# Tuning a helical minibinder against a Nostoc histidine kinase

The starting design is a 90-residue minibinder with three helices, set against a mostly helical sequence from a Nostoc histidine kinase.

Target: MNNLSTKDLNRLRSQSKIILSRVEIFIETYLSETSLDENLVNETLEEIVKAANNLTTAASKMKTAETVQKLNGSK

Starting design: SDENERILREILEEARDRRRRFRRLLRSSGGNNPADRVIVAAAVRISSIVDSIVISAAAGDGSSPSDEFVDEIERFIAIILRDVRSRRRE

The two are predicted to dock like this:
């Protein structure tokens, strides 16, 4: 559908690219290394969790903005 | 909203390209460590969920799989940490 603003769509796209890029880079690095530092792995996974929370927040804000827009009917 | 339709199409194309890359990684990940295949499969699943969240929000579906998403992230973390600890004992 096309109820979301272009700005909101681009923000949602940007947040998804952050998490997916980190996951992809991590997997490529992880599979290519024979020895990994557990602390480095933990830090990278925490970054993925943070990006996942940011994505969830961004998606929730867009759902709320859509509801407010329908109620107001003016934008 | 021709601009929004273009952006959604780009999002779908990016998701399709990403799935091809991950499936290629999955096919090539089987070497001497079977955990690699499990980890790549988990990453594919996470990628699918993230893309589904974005596509559903862009389409105005209104549903949010946030509980499923968190569970899959935690499983991904647990699998990786278990494997990292196993490798260090070698």
């Amino acid at each position: 559908m096309n109820n979301l603003s272009t700005k909101d769509l681009n923000r949602l796209r940007s947040q998804s690219k952050i998490i997916l890029s980190r996951v992809e880079i991590f997997i490529e690095t992880y599979l290519s290394e024979t020895s990994l530092d557990e602390n480095l792995v933990n830090e990278t996974l925490e970054e993925i969790v943070k990006a996942a929370n940011n994505l969830t927040t961004a998606a929730s804000k867009m759902k709320t903005a859509e509801t407010v827009q329908k109620l107001n009917g003016s934008k | 909203s021709d601009e929004n339709e273009r952006i959604l199409r780009e999002i779908l194309e990016e998701a399709r390209d990403r799935r091809r890359r991950f499936r290629r990684l999955l096919r090539s990940s089987g070497g001497n460590n079977p955990a690699d295949r499990v980890i790549v499969a988990a990453a594919v699943r996470i990628s699918s969920i993230v893309d589904s969240i974005v596509i559903s929000a862009a389409a105005g579906d209104g549903s949010s799989p946030s509980d499923e998403f968190v569970d899959e992230i935690e499983r991904f973390i647990a699998i990786i940490l278990r494997d990292v600890r196993s490798r260090r004992r070698e």

The binder's first helix forms salt bridges with the target's R13, K17 and E24. Its second lays small and branched side chains along the target from L12 to L31. Its third covers a hydrophobic patch that includes the target's F26, Y30, L45 and A52.

All structures and binding effects here come from computation, and none is an experimental measurement. Each step compares an edited binder with the reference, the best design up to that point.

## Step 1: V to R at position 54

What happens when a long, charged side chain replaces this valine in the second helix?

Prediction: The variant is expected to be a much weaker binder. The binder's V54 rests against the target's L12. With arginine, the complex has no reliable pose, so new contacts cannot be described. A bulky charge probably suits this hydrophobic spot poorly. Valine stays.

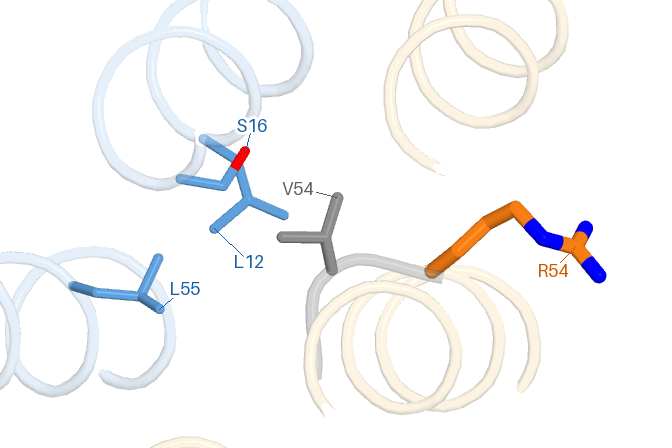
V to R at position 54, overlaid on the earlier design's pose near target L12, S16 and L55, with the old side chain gray, the new one orange and target residues blue. Here and below, any dashes link polar atoms that lie close in one sampled model; a bond that most other predictions lack is treated as absent in the text.

## Step 2: D to E at position 83

Does it matter if this acidic side chain in the third helix grows by one carbon?

Prediction: Predicted affinity is essentially unchanged. The binder's D83 hydrogen-bonds to the target's Y30, whereas glutamate only grazes that ring. This suggests that the hydrogen bond is dispensable, at least when a similar side chain takes over. The reference keeps aspartate.

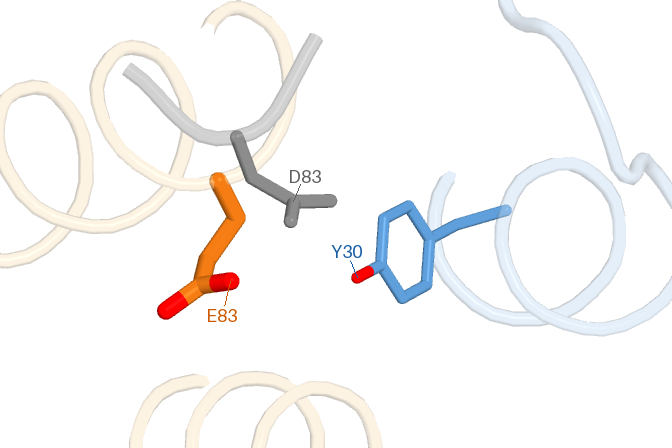
D to E at position 83, beside target Y30.

## Step 3: F to D at position 76

How does the third helix respond to trading an aromatic ring for a small acid?

Prediction: Predicted affinity decreases. The binder's F76 lies against the target's F26 and L45, but aspartate finds no lasting partner. The pose shifts: the first helix picks up target T67 and K70, while the binder's E14 loses its salt bridge to target R13. The ring likely helps seat the binder on the hydrophobic patch, and it is retained.

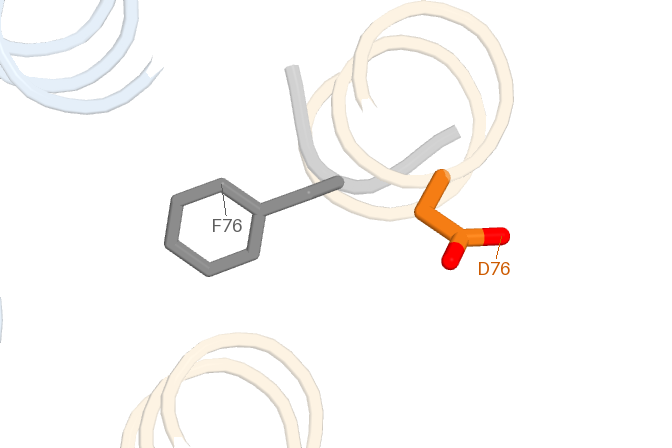
F to D at position 76, with the old binder overlaid on the new pose and no target residue near enough to draw.

## Step 4: F to Y at position 22

What does an added hydroxyl do to this ring in the first helix?

Prediction: The variant is expected to bind about as well as the reference. The binder's F22 leans on the target's E24, while tyrosine only brushes V23 and E24. The hydroxyl gains no hydrogen bond to the target, which may be why it offers no advantage. Phenylalanine remains.

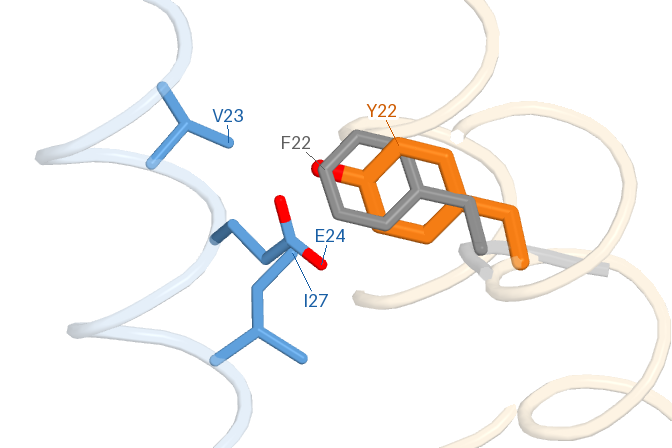
F to Y at position 22, near target V23, E24 and I27.

## Step 5: I to M at position 39

Does a longer, more flexible hydrophobic residue make a difference in the second helix?

Prediction: There is little change in predicted affinity. The binder's I39 contacts the target's Y30, and methionine extends that reach to F26 and I27. Touching more of the target does not automatically improve a design, and the edit is set aside.

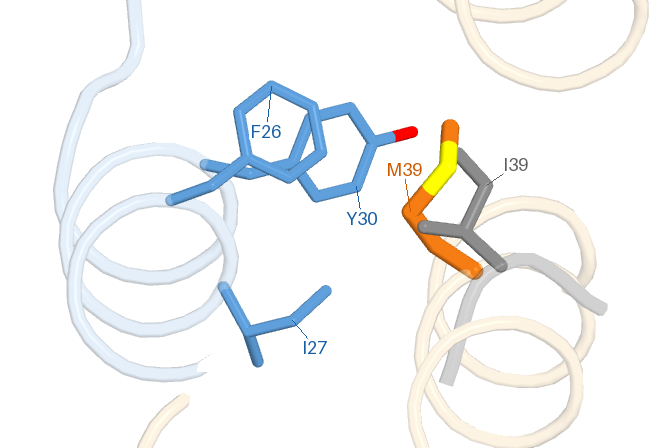
I to M at position 39, with target F26, I27 and Y30.

## Step 6: I to R at position 7

How does arginine fare near the beginning of the first helix?

Prediction: Predicted affinity holds roughly steady. The binder's I7 sits against the target's L9, while arginine meets T6 instead, and the binder's E3 and N4 give up interactions with T6. Lying toward the end of the interface may give a charged side chain room to settle. The reference is unchanged.

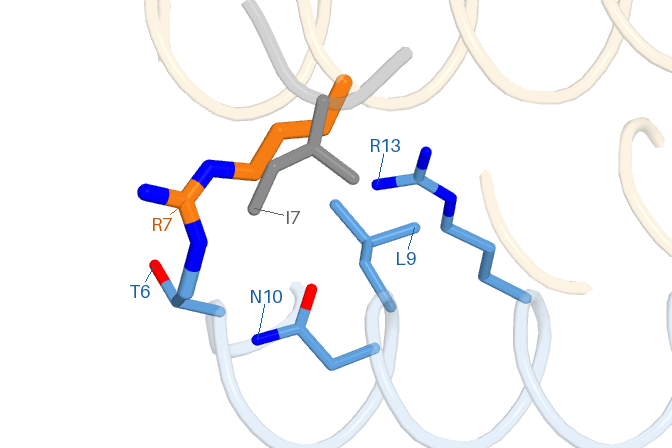
I to R at position 7, near target T6, L9, N10 and R13.

## Step 7: A to M at position 43

What follows when this alanine in the second helix becomes a larger hydrophobic residue?

Prediction: A weaker binder is expected. The binder's A43 touches the target's I27, and methionine adds V23 and F26. The contacts alone do not explain the decline, though the extra bulk may crowd a closely fitting spot. Alanine stays.

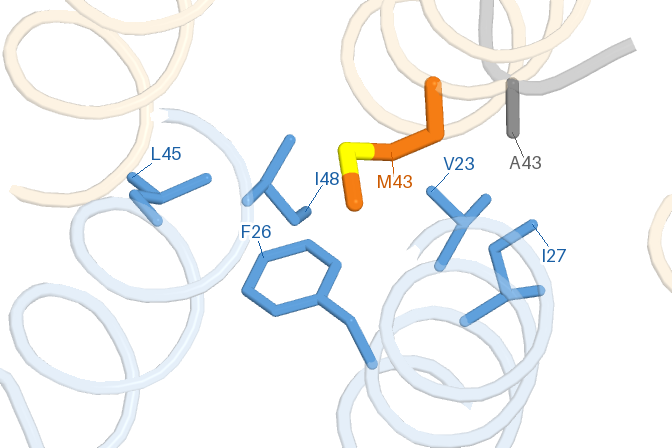
A to M at position 43, among target V23, F26, I27, L45 and I48.

## Step 8: A to V at position 57

What is the effect of a branched side chain near the end of the second helix?

Prediction: Predicted affinity increases. The binder's A57 hardly reaches the target's L4 and L12. Valine nestles against both, and against A59, M62 and K63 as well. Nearby, the binder's S56 and the backbone of its S63 gain hydrogen bonds to target K63. Valine appears to fill a largely hydrophobic hollow that alanine leaves open. This variant becomes the reference.

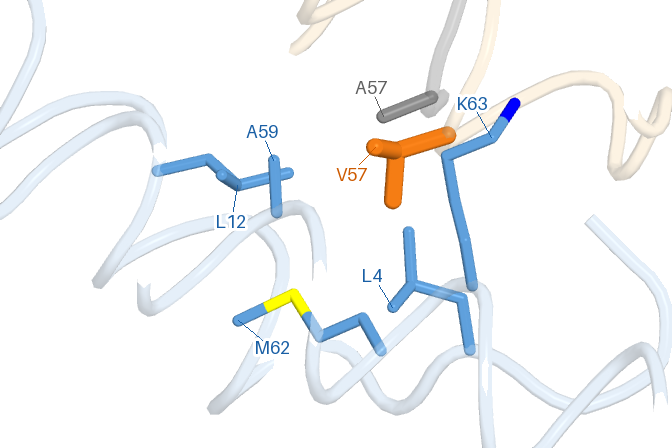
A to V at position 57, among target L4, L12, A59, M62 and K63.

## Step 9: I to V at position 53

One helical turn earlier, what does removing a single carbon do?

Prediction: The edit is expected to make a weaker binder. The binder's I53 only skims the target's L55 and A59, and valine actually makes firmer contact with L55. However, the hydrogen bond from binder S56 to target K63 disappears, as does the contact between binder F76 and target L45. Isoleucine may support the surrounding fit, and it is kept.

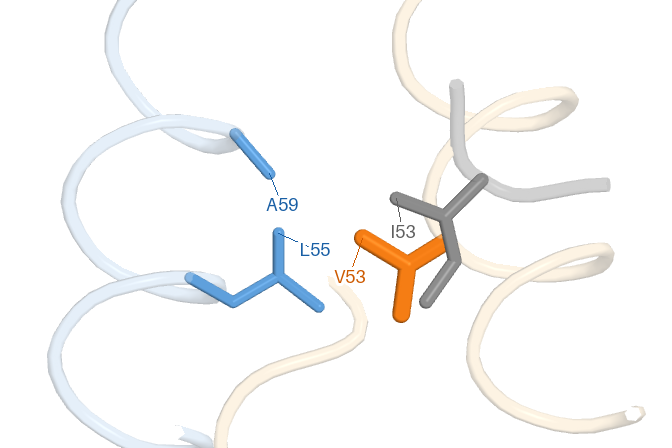
I to V at position 53, near target L55 and A59.

## Step 10: N to R at position 4

Can arginine stand in for asparagine at the tip of the first helix?

Prediction: Predicted affinity goes down. The binder's N4 hydrogen-bonds to the target's T6 and to the backbone of its L4, while also touching L9. Arginine preserves only the L9 contact. The short amide probably has the right reach for those polar partners, so the reference keeps N4.

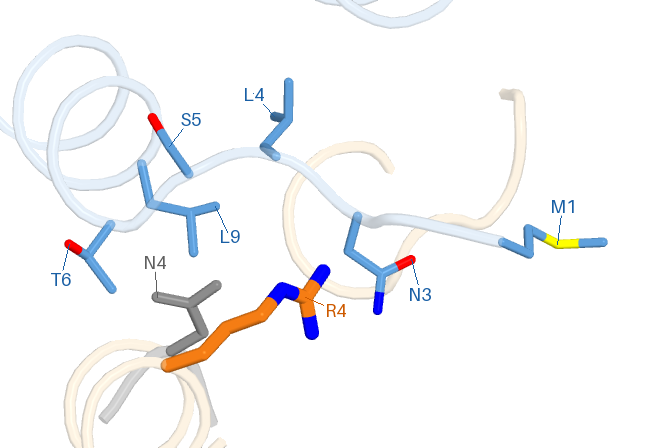
N to R at position 4, beside target M1, N3, L4, S5, T6 and L9.

## Step 11: S to F at position 66

What happens when a small polar residue early in the third helix becomes aromatic?

Prediction: This variant is expected to be a much stronger binder. The binder's S66 makes only glancing contact with the target's T56, whereas phenylalanine lies across T56, A59 and S60. These short side chains plausibly form a shallow shelf that fits a phenyl ring. Farther along, binder F76 also gains contact with target I27, and binder V84 with target Y30. The new reference carries both V57 and F66.

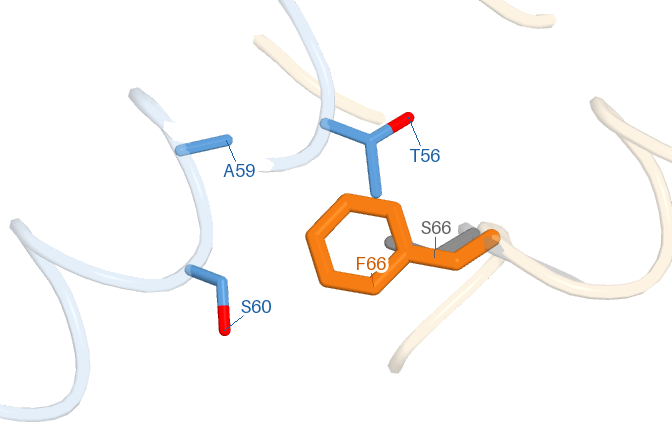
S to F at position 66, with target T56, A59 and S60.

## Step 12: L to Y at position 26

How does an aromatic residue behave late in the first helix?

Prediction: Predicted affinity decreases. The binder's L26 is only just in touch with the target's L31, and tyrosine holds no persistent target contact. Along the same helix, binder I11 loses target L9, binder F22 loses V23, and binder R18 loses its salt bridge to E24. Leucine may help position the helix, and it stays.

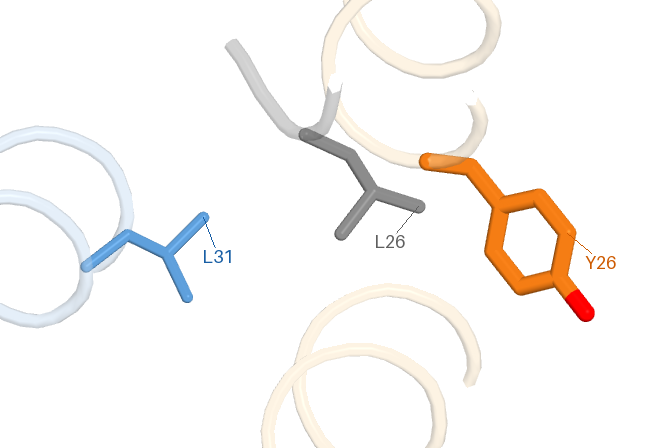
L to Y at position 26, near target L31.

## Step 13: L to T at position 25

What about a shorter, more polar residue at the neighboring position?

Prediction: The result is expected to be a weaker binder. The binder's L25 rests on the target's I27 and E28, while threonine merely grazes L31. The binder's F22 also slips away from target V23 and I27. Threonine is probably too short and polar to cover this surface, so the edit is dropped.

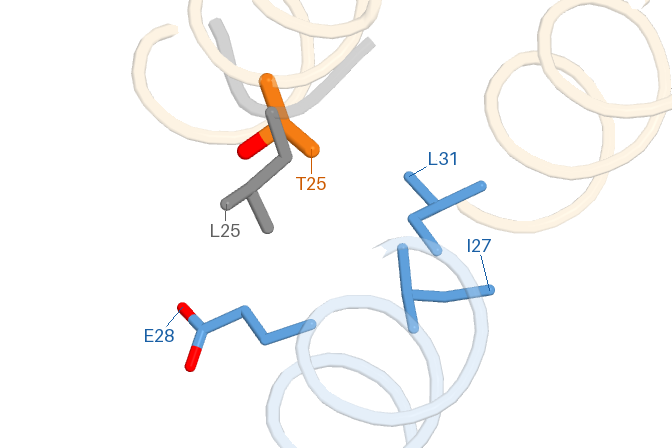
L to T at position 25, near target I27, E28 and L31.

## Step 14: L to T at position 26

Does a small side chain behave differently here than tyrosine does?

Prediction: Predicted affinity falls relative to the reference. Threonine gives up leucine's faint touch on target L31, and the binder's I11, R18 and F22 lose the same contacts as in step 12. Since larger and smaller replacements act alike, leucine's shape and hydrophobicity may matter for holding the first helix in place. L26 is retained.

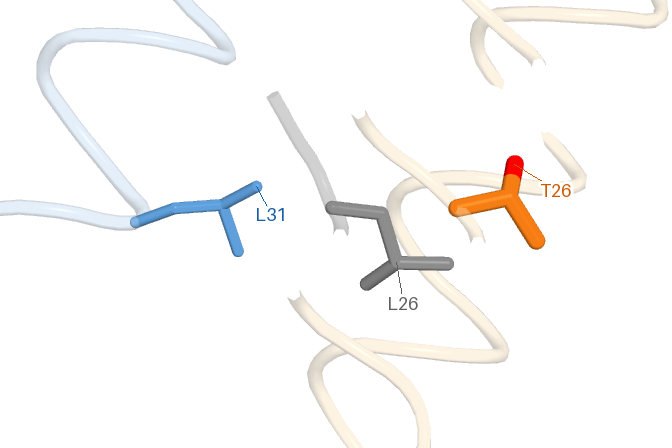
L to T at position 26, near target L31.

## Step 15: I to V at position 77

What does trimming an isoleucine do in the middle of the third helix?

Prediction: Expected binding strength is about the same. The binder's I77 contacts the target's L45, and valine does too. Either branched hydrophobic residue seems adequate, and the reference keeps isoleucine.

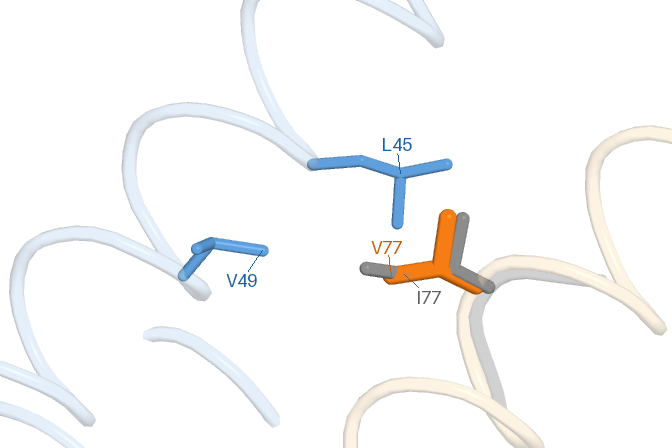
I to V at position 77, with target L45 and V49.

## Step 16: D to W at position 83

How does a large aromatic side chain compare with aspartate at this position?

Prediction: Predicted affinity decreases sharply. The binder's D83 touches and hydrogen-bonds to the target's Y30. Tryptophan contacts F26, Y30 and L36 but lacks that bond, and the distant salt bridge between binder E14 and target R13 breaks. Glutamate loses the hydrogen bond harmlessly in step 2, so bulk or the loss of charge is the likelier cause. Aspartate stays.

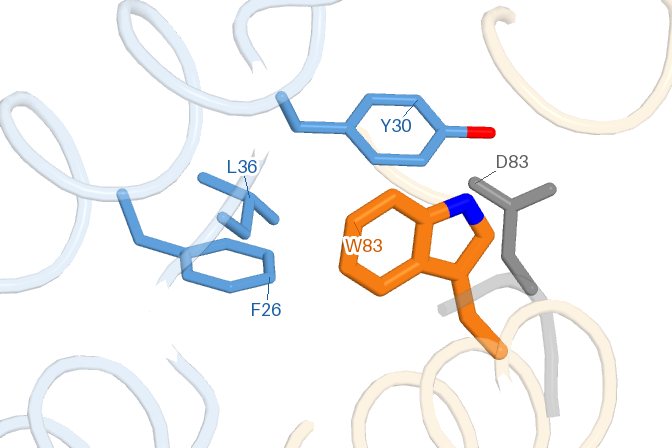
D to W at position 83, with target F26, Y30 and L36.

## Step 17: F to W at position 66

What does enlarging this ring in the third helix do?

Prediction: A far weaker binder is expected. The binder's F66 spans the target's T56, A59 and S60, while tryptophan misses S60. The backbone hydrogen bond from binder S63 to target K63 gives way to a bond from binder S64. These modest changes do not fully explain so large a drop, but the shelf may fit a phenyl ring better than either serine or a broad indole. Phenylalanine is kept.

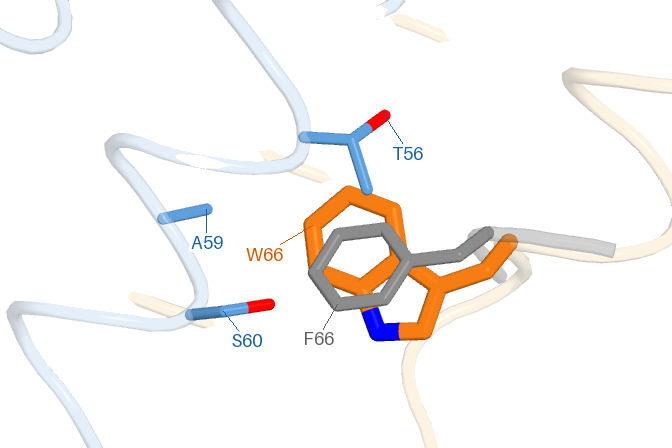
F to W at position 66, with target T56, A59 and S60.

## The resulting design

The best design combines A to V at position 57 with S to F at position 66. It has a confidently modelled interface and is expected to be a much stronger binder than the starting design.

Final design: SDENERILREILEEARDRRRRFRRLLRSSGGNNPADRVIVAAAVRISSIVDSIVISVAAGDGSSPFDEFVDEIERFIAIILRDVRSRRRE

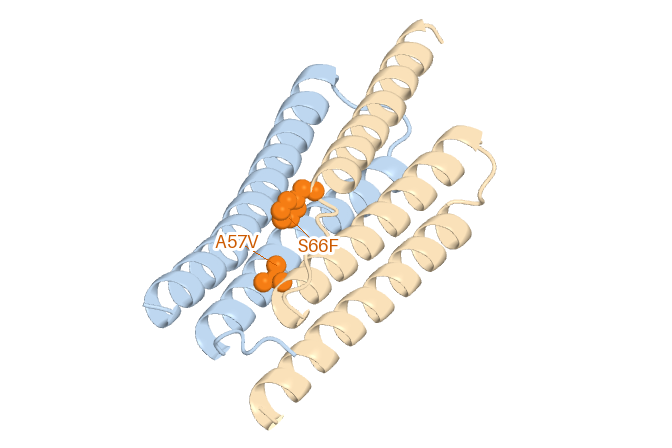
The whole final complex, with the target pale blue, the binder pale orange and the side chains that differ from the start as orange spheres.

## What this target wants from a binder

The predictions favor hydrophobic side chains of well-matched size where the binder's second and third helices meet the target. That means valine at binder position 57, in the hollow by target L4, L12 and M62, and phenylalanine at 66, over target T56, A59 and S60. They also favor keeping the binder's V54, its F76 against target F26 and L45, and its L25 against target I27. The binder's I53 and L26 appear to matter despite little direct contact.

Among polar residues, the predictions favor the binder's N4 for its hydrogen bonds near the start of the target chain, and an acid at binder position 83 beside target Y30. The modelled interface also retains salt bridges to target R13, E24 and E38, although no step edits their binder partners. Binder positions 7, 22, 39 and 77 tolerate the alternatives tried, without predicted gain.

The predictions argue against charge at binder positions 54 and 76, arginine at 4, methionine at 43, and tryptophan at 66 or 83. Added bulk is favored only where the target seems to have room for that particular shape.